Interviewer: The target is a DUF2087 domain-containing protein from Cyanophyceae: MANSKLETWENKVLKSYLDGIKIIRIPASRKKRFVVLRWLVRKFEPDLIYKESQVNEIISVHHSDFATLRRELIGYQLMERENSMYWRLPASLWKSENEIMQHRI

The starting antibody Fv, numbered sequentially along its heavy (HC) and light (LC) chains, is: VH: QVQLVQSGAEVKKPGASVKVSCKASGYTFTKGVMHWVRQAPGQGLEWMGYIIIRYDYAKYHQNFKDRVTMTRDTSISTAYMELSRLRSDDTAVYYCARGNRKNGSFTLFDYWGQGTTVTVSS VL: DIVMSQSPSSLSASVGDRVTITCKSSQSLYISANGKNYLAWYQQKPGKSPKLLIYWANKLQSGVPDRFSGSGSGTDFTLTISSLQPEDFATYYCQQYKSGATFGQGTKLEIK

Structure prediction before any mutation:
């Protein structure tokens, strides 16, 4: 991705929606929400497998509505789930902003 | 009964490449993670990397990333490891091993292939 | 990489003996979120592939005899065979699976 030279619009979104390690509120805009979700998913270690309760605990450090954020991480295809086990997808497989904005559901 | 069956022994000259196959059965191959681990004669085990079968996505250990390619063919439930620019110190037994999907990490190996001996001699 | 060190490198023992193999990691393998240590033990017999014995430091893999046990936490771990059998002649490897995979150098167990 050739979008790294200047302070990105993404960094401005994070400044607006984060206070330290806390998410102040979940963005209503899909574009802004995707930025916050990509920040959040980095709190999970690559290659590790998490129970749902562990996912909830990790998210709850950053925001109390862990259930919404957990579902959003799956819906934005930043994490995968099978049989109540969760894992982070490699960053190279994450969708682009354009792919996310074209997603109907 | 999970089973991993690897291709036969190989003898190679320095500078060549080798491609080892690993045919999987007894589980849903496309949901799996396949690892490659090698063992030089009289030495311990050395992890080389993995492939996430569903996504054809490979992650390599730093020591191998310039020379190794891991691929798969889902139509025949087979994973492959190719090592290029072979050196005499690449002489080893090469194992495929299935990554665990339940117990904390993909890098716990619950089933192993029988091993493929690769000999690199000048 | 997390470095894994095993001790001893080799040992000889008799059938019926209790044997102990130790493994140390350069970093803690404990993850507080689930209270687990990401440490496994493998057995490898000559000419054979490794076989998983123990995971999460102390959980026995299905089909492994209960004379095998694992203990320890953080950086220090132990594999114990309570009453050595002739089929236990093998090399034993510890492996961390917290960050990638790293194996100890192995412990060769010879039966007198």
């Amino acid at each position: 991705m050739a979008n790294s030279k200047l302070e990105t619009w993404e960094n401005k979104v994070l400044k607006s929606y984060l206070d330290g390690i806390k998410i102040i509120r979940i963005p209503a805009s899909r574009k802004k929400r995707f930025v916050v979700l990509r920040w959040l998913v980095r709190k999970f270690e690559p290659d590790l497998i998490y129970k749902e309760s562990q996912v909830n605990e990790i998210i709850s450090v950053h925001h109390s509505d862990f259930a919404t954020l957990r579902r959003e991480l799956i819906g934005y295809q930043l994490m995968e789930r099978e049989n109540s086990m969760y894992w982070r997808l490699p960053a190279s497989l994450w969708k682009s902003e354009n792919e996310i904005m074209q997603h109907r559901i | 009964q999970v089973q991993l069956v690897q291709s036969g022994a190989e003898v190679k000259k320095p500078g060549a490449s080798v491609k080892v196959s690993c045919k999987a059965s007894g589980y849903t191959f496309t949901k799996g993670v396949m690892h490659w681990v090698r063992q030089a004669p009289g030495q311990g085990l050395e992890w080389m990397g993995y492939i996430i079968i569903r996504y054809d996505y490979a992650k390599y250990h730093q020591n191998f990333k310039d020379r190794v390619t891991m691929t798969r063919d889902t139509s025949i439930s087979t994973a492959y490891m190719e090592l290029s620019r072979l050196r005499s110190d690449d002489t080893a037994v090469y194992y495929c091993a299935r990554g665990n999907r339940k117990n904390g990490s993909f890098t716990l190996f619950d089933y192993w292939g029988q091993g493929t001996t690769v000999t690199v001699s000048s | 990489d997390i470095v894994m060190s095993q001790s001893p490198s080799s040992l000889s023992a008799s059938v019926g003996d209790r044997v102990t193999i130790t493994c140390k990691s350069s970093q803690s393998l404990y993850i507080s979120a689930n209270g687990k240590n990401y440490l496994a033990w493998y057995q490898q017999k000559p000419g054979k592939s490794p076989k998983l014995l123990i995971y999460w430091a102390n959980k026995l893999q299905s089909g492994v005899p209960d004379r095998f046990s694992g203990s320890g936490s953080g950086t220090d771990f132990t594999l114990t065979i309570s009453s050595l059998q002739p089929e236990d002649f093998a090399t034993y490897y510890c492996q961390q699976y917290k960050s990638g995979a790293t194996f100890g150098q192995g412990t060769k167990l010879e039966i007198k």

Designer: Every structure and outcome here is a model's prediction, not a laboratory measurement.

Interviewer: HC Ser105 hydrogen-bonds to the backbone of target Asp47. What does HC Ser105Lys do?

Designer: It is predicted to be deleterious. Lysine bonds to the backbone of target Pro46 instead, and HC Phe106 loses its backbone bond to Asp47, suggesting that the longer side chain disturbs the loop.

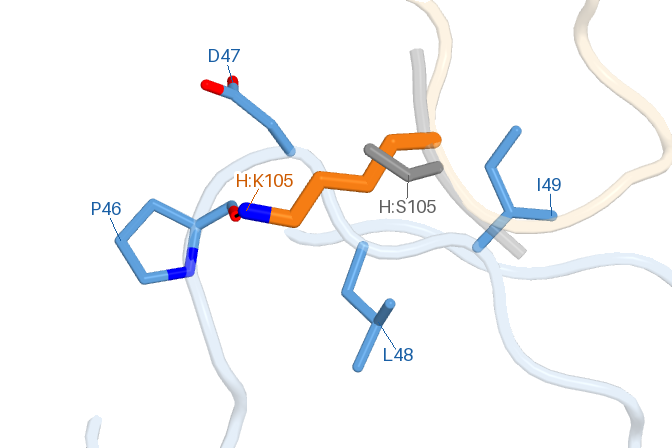
HC Ser105Lys is shown with the old side chain gray, the new one orange, and target Pro46 through Ile49 blue. Only one of the repeated predictions is pictured each time, with dashes for its possible hydrogen bonds; only those that persist from model to model count as bonds in the text.

Interviewer: What about HC Phe106His with LC Ala33Ile/Asn34Phe? The phenylalanine rests on target Asp47, Ile49 and Trp87, the alanine grazes Gln54 and Glu57, and the asparagine contacts Gln54.

Designer: The calculation favors this, making it the best design so far. Histidine adds a hydrogen bond to target Asp47, isoleucine meets Gln54, Glu57 and Ile58, and the new phenylalanine covers Leu48, Ile49, Tyr50 and Gln54. Polar pairing and fuller packing may both help, but no single swap can be credited.

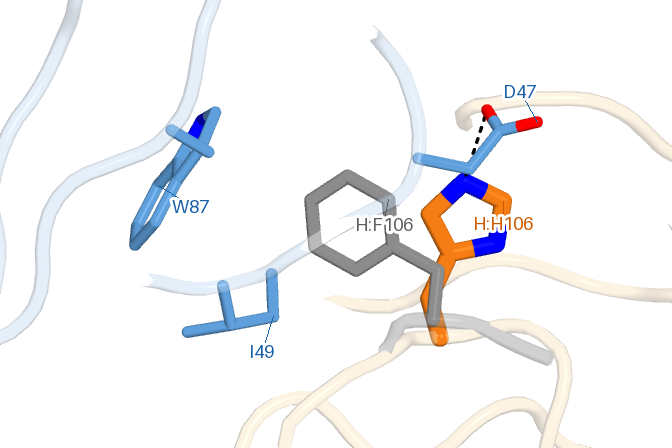
HC Phe106His appears with target Asp47, Ile49 and Trp87.

Interviewer: Building on that, HC Arg101Tyr replaces a residue lying against target Trp87.

Designer: It is predicted to be neutral, so arginine stays. Tyrosine contacts target Ile49 instead, perhaps an even trade.

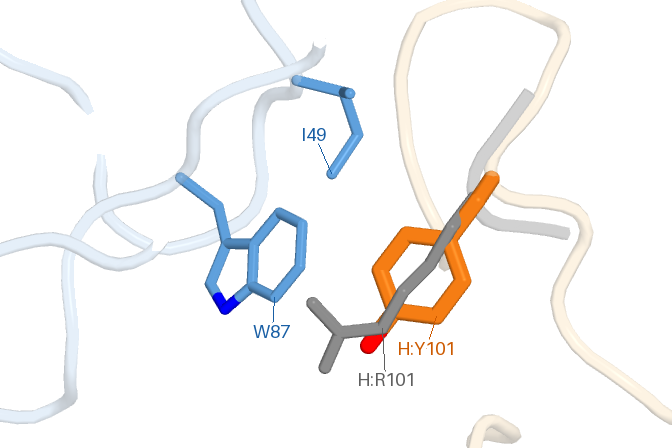
HC Arg101Tyr is drawn beside target Ile49 and Trp87.

Interviewer: And HC Ser105Met, at the serine bonded to target Asp47?

Designer: That design is much less likely to bind, by the model, which cannot place it reliably. Together with lysine, it hints at little room here for long side chains.

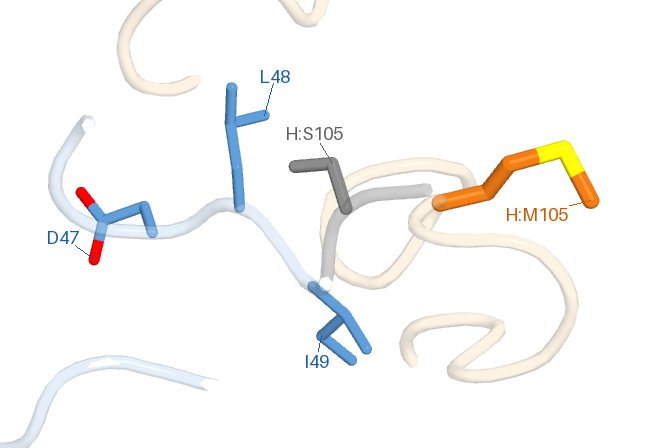
HC Ser105Met is shown near target Asp47, Leu48 and Ile49.

Interviewer: HC Thr107 only brushes target Asp47. How does HC Thr107Asn fare?

Designer: It is predicted to be beneficial and is carried forward. Asparagine hydrogen-bonds to target Asp47, its amide probably reaching the carboxylate more easily. HC Tyr55 also gains a bond to target Trp87, while HC Ser105 loses its bond, which seems dispensable.

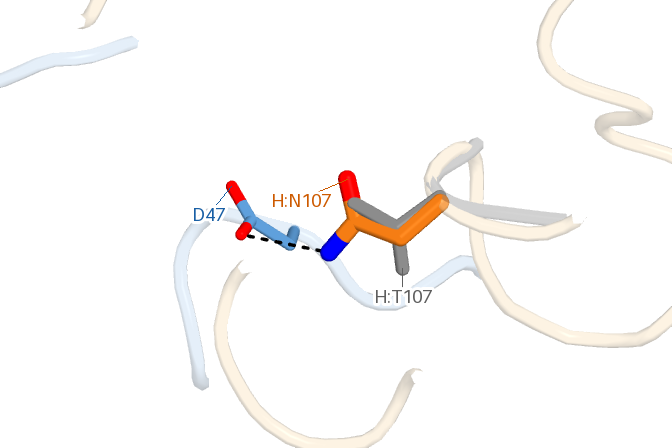
HC Thr107Asn appears beside target Asp47.

Interviewer: HC Tyr55 now bonds to target Glu80 and Trp87 and leans on Leu89 and Leu93. What of HC Tyr55Asn?

Designer: The calculation strongly disfavors it. Asparagine hardly reaches target Glu80 or the leucines, and is probably too short to replace the ring and hydroxyl.

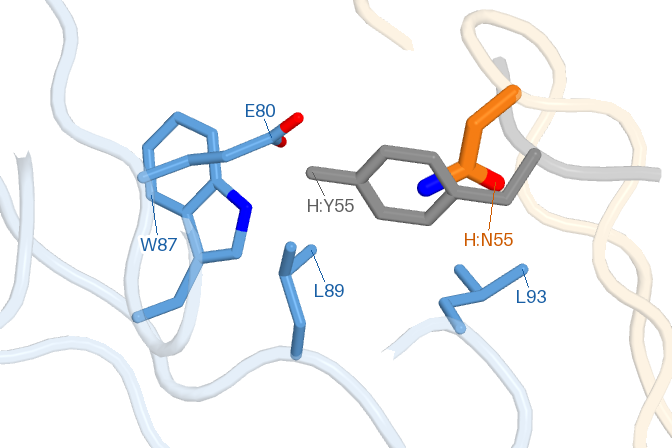
HC Tyr55Asn is drawn with target Glu80, Trp87, Leu89 and Leu93.

Interviewer: Consider LC Ile33Arg/Phe34Ser/Gly100Leu. The first two positions cover the target around Gln54, and the glycine's backbone bonds to Asp47.

Designer: This is predicted to be highly deleterious. The antibody shifts, serine gives up the aromatic packing, and leucine loses the bond to target Asp47, although arginine reaches the Lys43 backbone. Lost packing is one plausible cause among these changes.

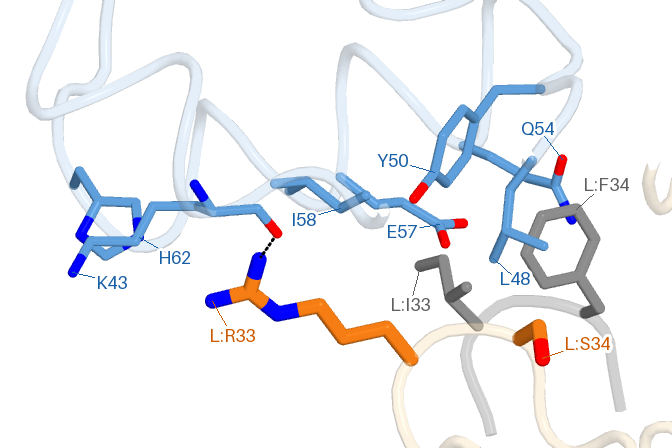
LC Ile33Arg/Phe34Ser is shown with target residues including Lys43, Tyr50, Gln54 and Ile58.

Interviewer: HC Tyr50 touches and hydrogen-bonds to target Asp47. What happens with HC Tyr50His?

Designer: Binding becomes less likely, by the model. Histidine only skims the aspartate, apparently lacking the reach, and LC Phe34 loses contact with target Ile49.

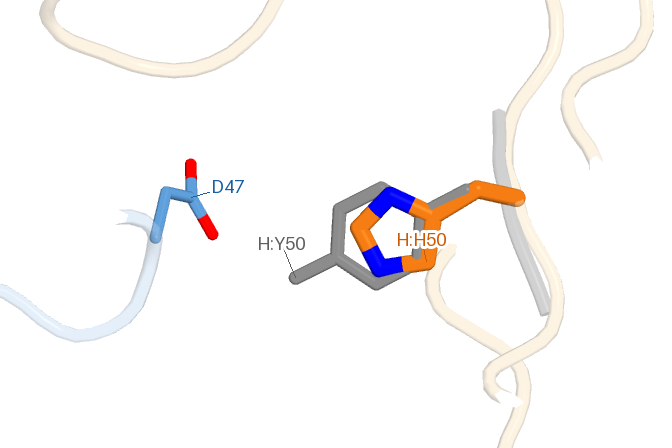
HC Tyr50His appears next to target Asp47.

Interviewer: And LC Ile33Val, where isoleucine sits against target Gln54, Glu57 and Ile58?

Designer: The calculation is indifferent, and isoleucine remains. Valine meets the same helix residues, so a smaller branched side chain seems sufficient, even though HC Lys59 loses its salt bridge to target Asp47.

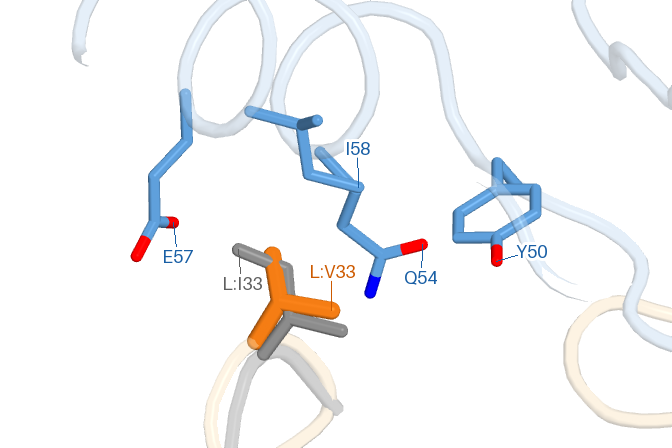
LC Ile33Val is drawn with target Tyr50, Gln54, Glu57 and Ile58.

Interviewer: HC Lys31Arg/Tyr57Trp/Arg101Thr changes residues touching target Glu82, Pro90 and Trp87, respectively.

Designer: The set is predicted to be neutral and is not kept. Tryptophan adds contact with target Leu93 and a bond to Ser92, while the Glu82 salt bridge and Trp87 packing disappear. Gains and losses may cancel.

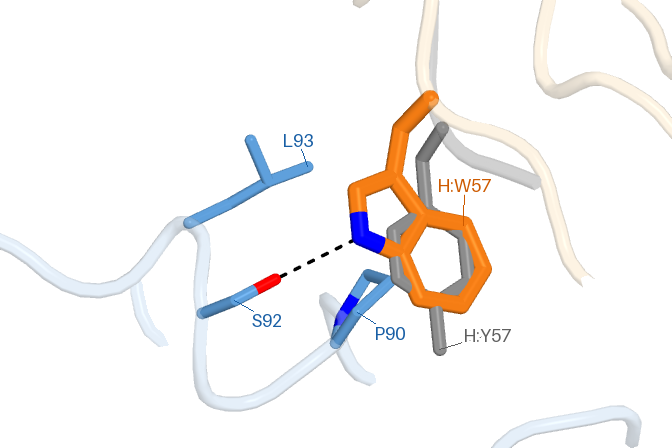
HC Tyr57Trp is shown beside target Pro90, Ser92 and Leu93.

Interviewer: What about HC Tyr57Asp alone, at that contact with target Pro90?

Designer: It is disfavored by the calculation. Aspartate still touches target Pro90 and bonds to Ser92, so its contacts do not readily explain this. The spot may suit a ring better than a charge.

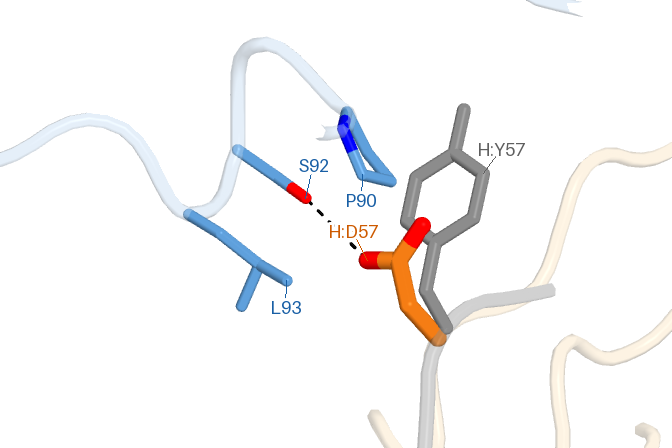
HC Tyr57Asp appears with target Pro90, Ser92 and Leu93.

Interviewer: HC Lys31Tyr/Tyr50Asn/Tyr55Ile replaces partners of target Glu82, Asp47 and Glu80. What follows?

Designer: By the model, it is far less likely to bind. These positions lose their polar links to all three acids, and new contacts with target Asn83 and Trp87 apparently cannot compensate. That fits the single swaps at both tyrosines.

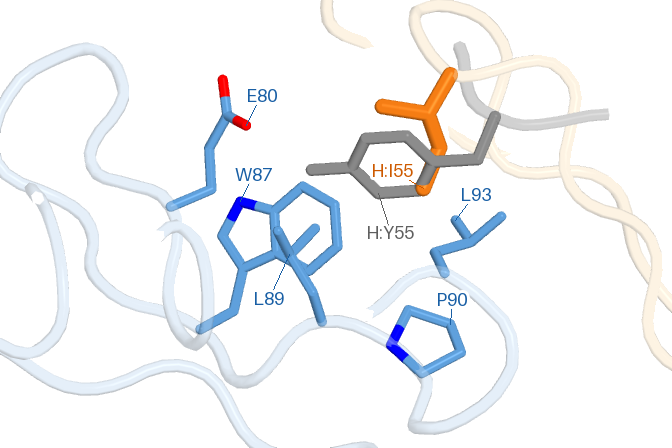
HC Tyr55Ile is drawn among target Glu80, Trp87, Leu89, Pro90 and Leu93.

Interviewer: Take HC Gly104Ile/Ser105Lys with LC Phe34Tyr. The glycine pairs with the backbone of target Ile49, the serine grazes Asp47 through Ile49, and the phenylalanine covers Leu48 through Tyr50 and Gln54.

Designer: They are predicted to be severely deleterious. No dependable arrangement emerges, so contacts offer no explanation. Lysine was already disfavored alone, but the others may contribute.

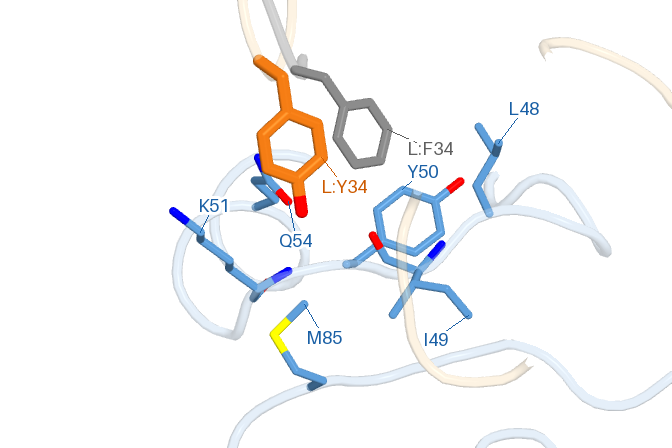
LC Phe34Tyr is laid onto the earlier design's pose, near target Leu48, Ile49, Tyr50 and Gln54.

Interviewer: And HC Gly104Phe by itself, at that backbone pairing with target Ile49?

Designer: It is about as likely to bind, by the model, so glycine stays. The backbone bond survives and the ring meets target Ile49, Lys51 and Met85. There seems to be room for it, but no net reward.

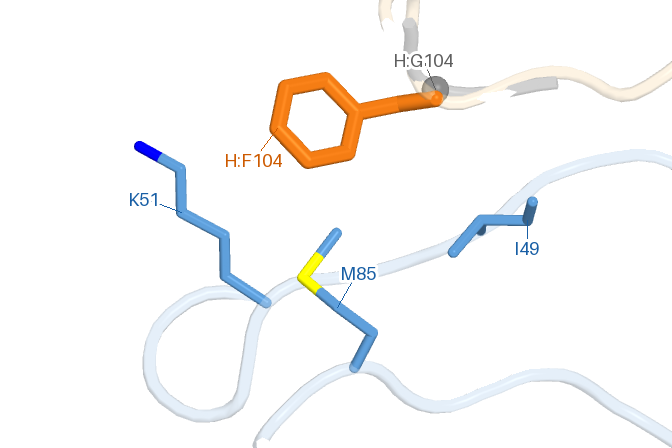
HC Gly104Phe is shown with target Ile49, Lys51 and Met85.

Interviewer: How about HC Tyr50Asp/Ile52Glu/Tyr55Phe? The tyrosines bond to target Asp47, Glu80 and Trp87, and the isoleucine lightly touches Pro90.

Designer: The calculation heavily disfavors it. Phenylalanine retains target Leu89 and Leu93, but both tyrosines' hydrogen bonds vanish. The added carboxylates may also be repelled by this acidic surface.

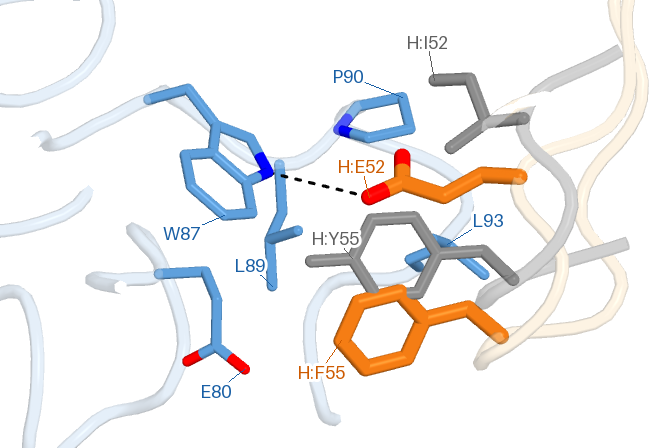
HC Ile52Glu/Tyr55Phe appears with target Glu80, Trp87, Leu89, Pro90 and Leu93.

Interviewer: LC Tyr38 rests against target Leu48. What does LC Tyr38Phe bring?

Designer: It is predicted to be beneficial and becomes the best design so far. The ring's contact with target Leu48 fades, while HC Ser105 regains its bond to the Asp47 backbone. Removing the hydroxyl may let the loops settle, though the contacts leave the reason unclear.

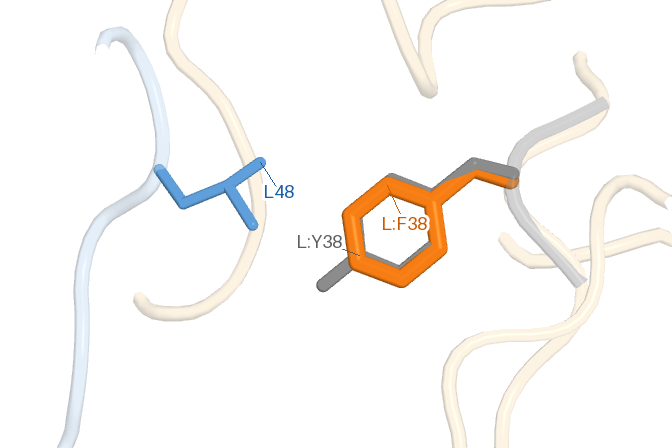
LC Tyr38Phe is drawn beside target Leu48.

Interviewer: Which design is best overall?

Designer: That one, combining HC Phe106His/Thr107Asn with LC Ala33Ile/Asn34Phe/Tyr38Phe. The model is confident in its interface and finds it far more likely to bind than the start: VH: QVQLVQSGAEVKKPGASVKVSCKASGYTFTKGVMHWVRQAPGQGLEWMGYIIIRYDYAKYHQNFKDRVTMTRDTSISTAYMELSRLRSDDTAVYYCARGNRKNGSHNLFDYWGQGTTVTVSS VL: DIVMSQSPSSLSASVGDRVTITCKSSQSLYISIFGKNFLAWYQQKPGKSPKLLIYWANKLQSGVPDRFSGSGSGTDFTLTISSLQPEDFATYYCQQYKSGATFGQGTKLEIK

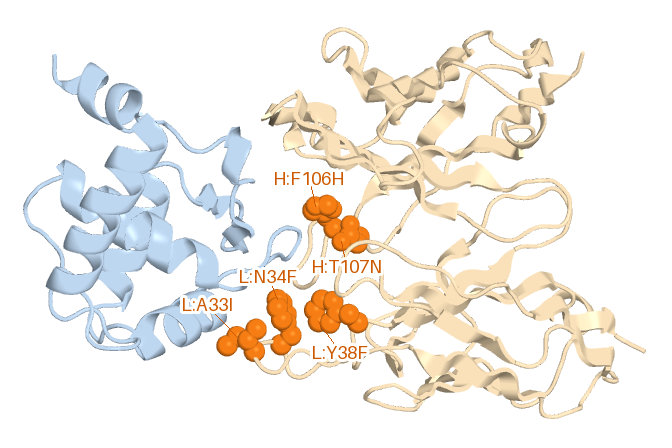
The final complex shows the target in pale blue, the binder in pale orange, and side chains differing from the start as orange spheres.

Interviewer: What does this target want from a binder?

Designer: The predictions favor surrounding target Asp47 with hydrogen-bond donors: HC Tyr50, His106 and Asn107. The backbones of HC Gly104 and His106 pair with that same target loop, with a small serine preferred between them. HC Tyr55 supplies a hydroxyl for target Glu80 and a ring for Leu89 and Leu93, while HC Arg54 and Lys31 form salt bridges with target Glu80 and Glu82.

They also favor an aromatic ring at HC 57, a branched hydrophobic residue at LC 33 and phenylalanine at LC 34 and 38, although LC Phe34 and HC His106 are only judged alongside other swaps. They argue against long side chains at HC 105, shortening HC Tyr50 or Tyr55, and adding acids between HC 50 and 57.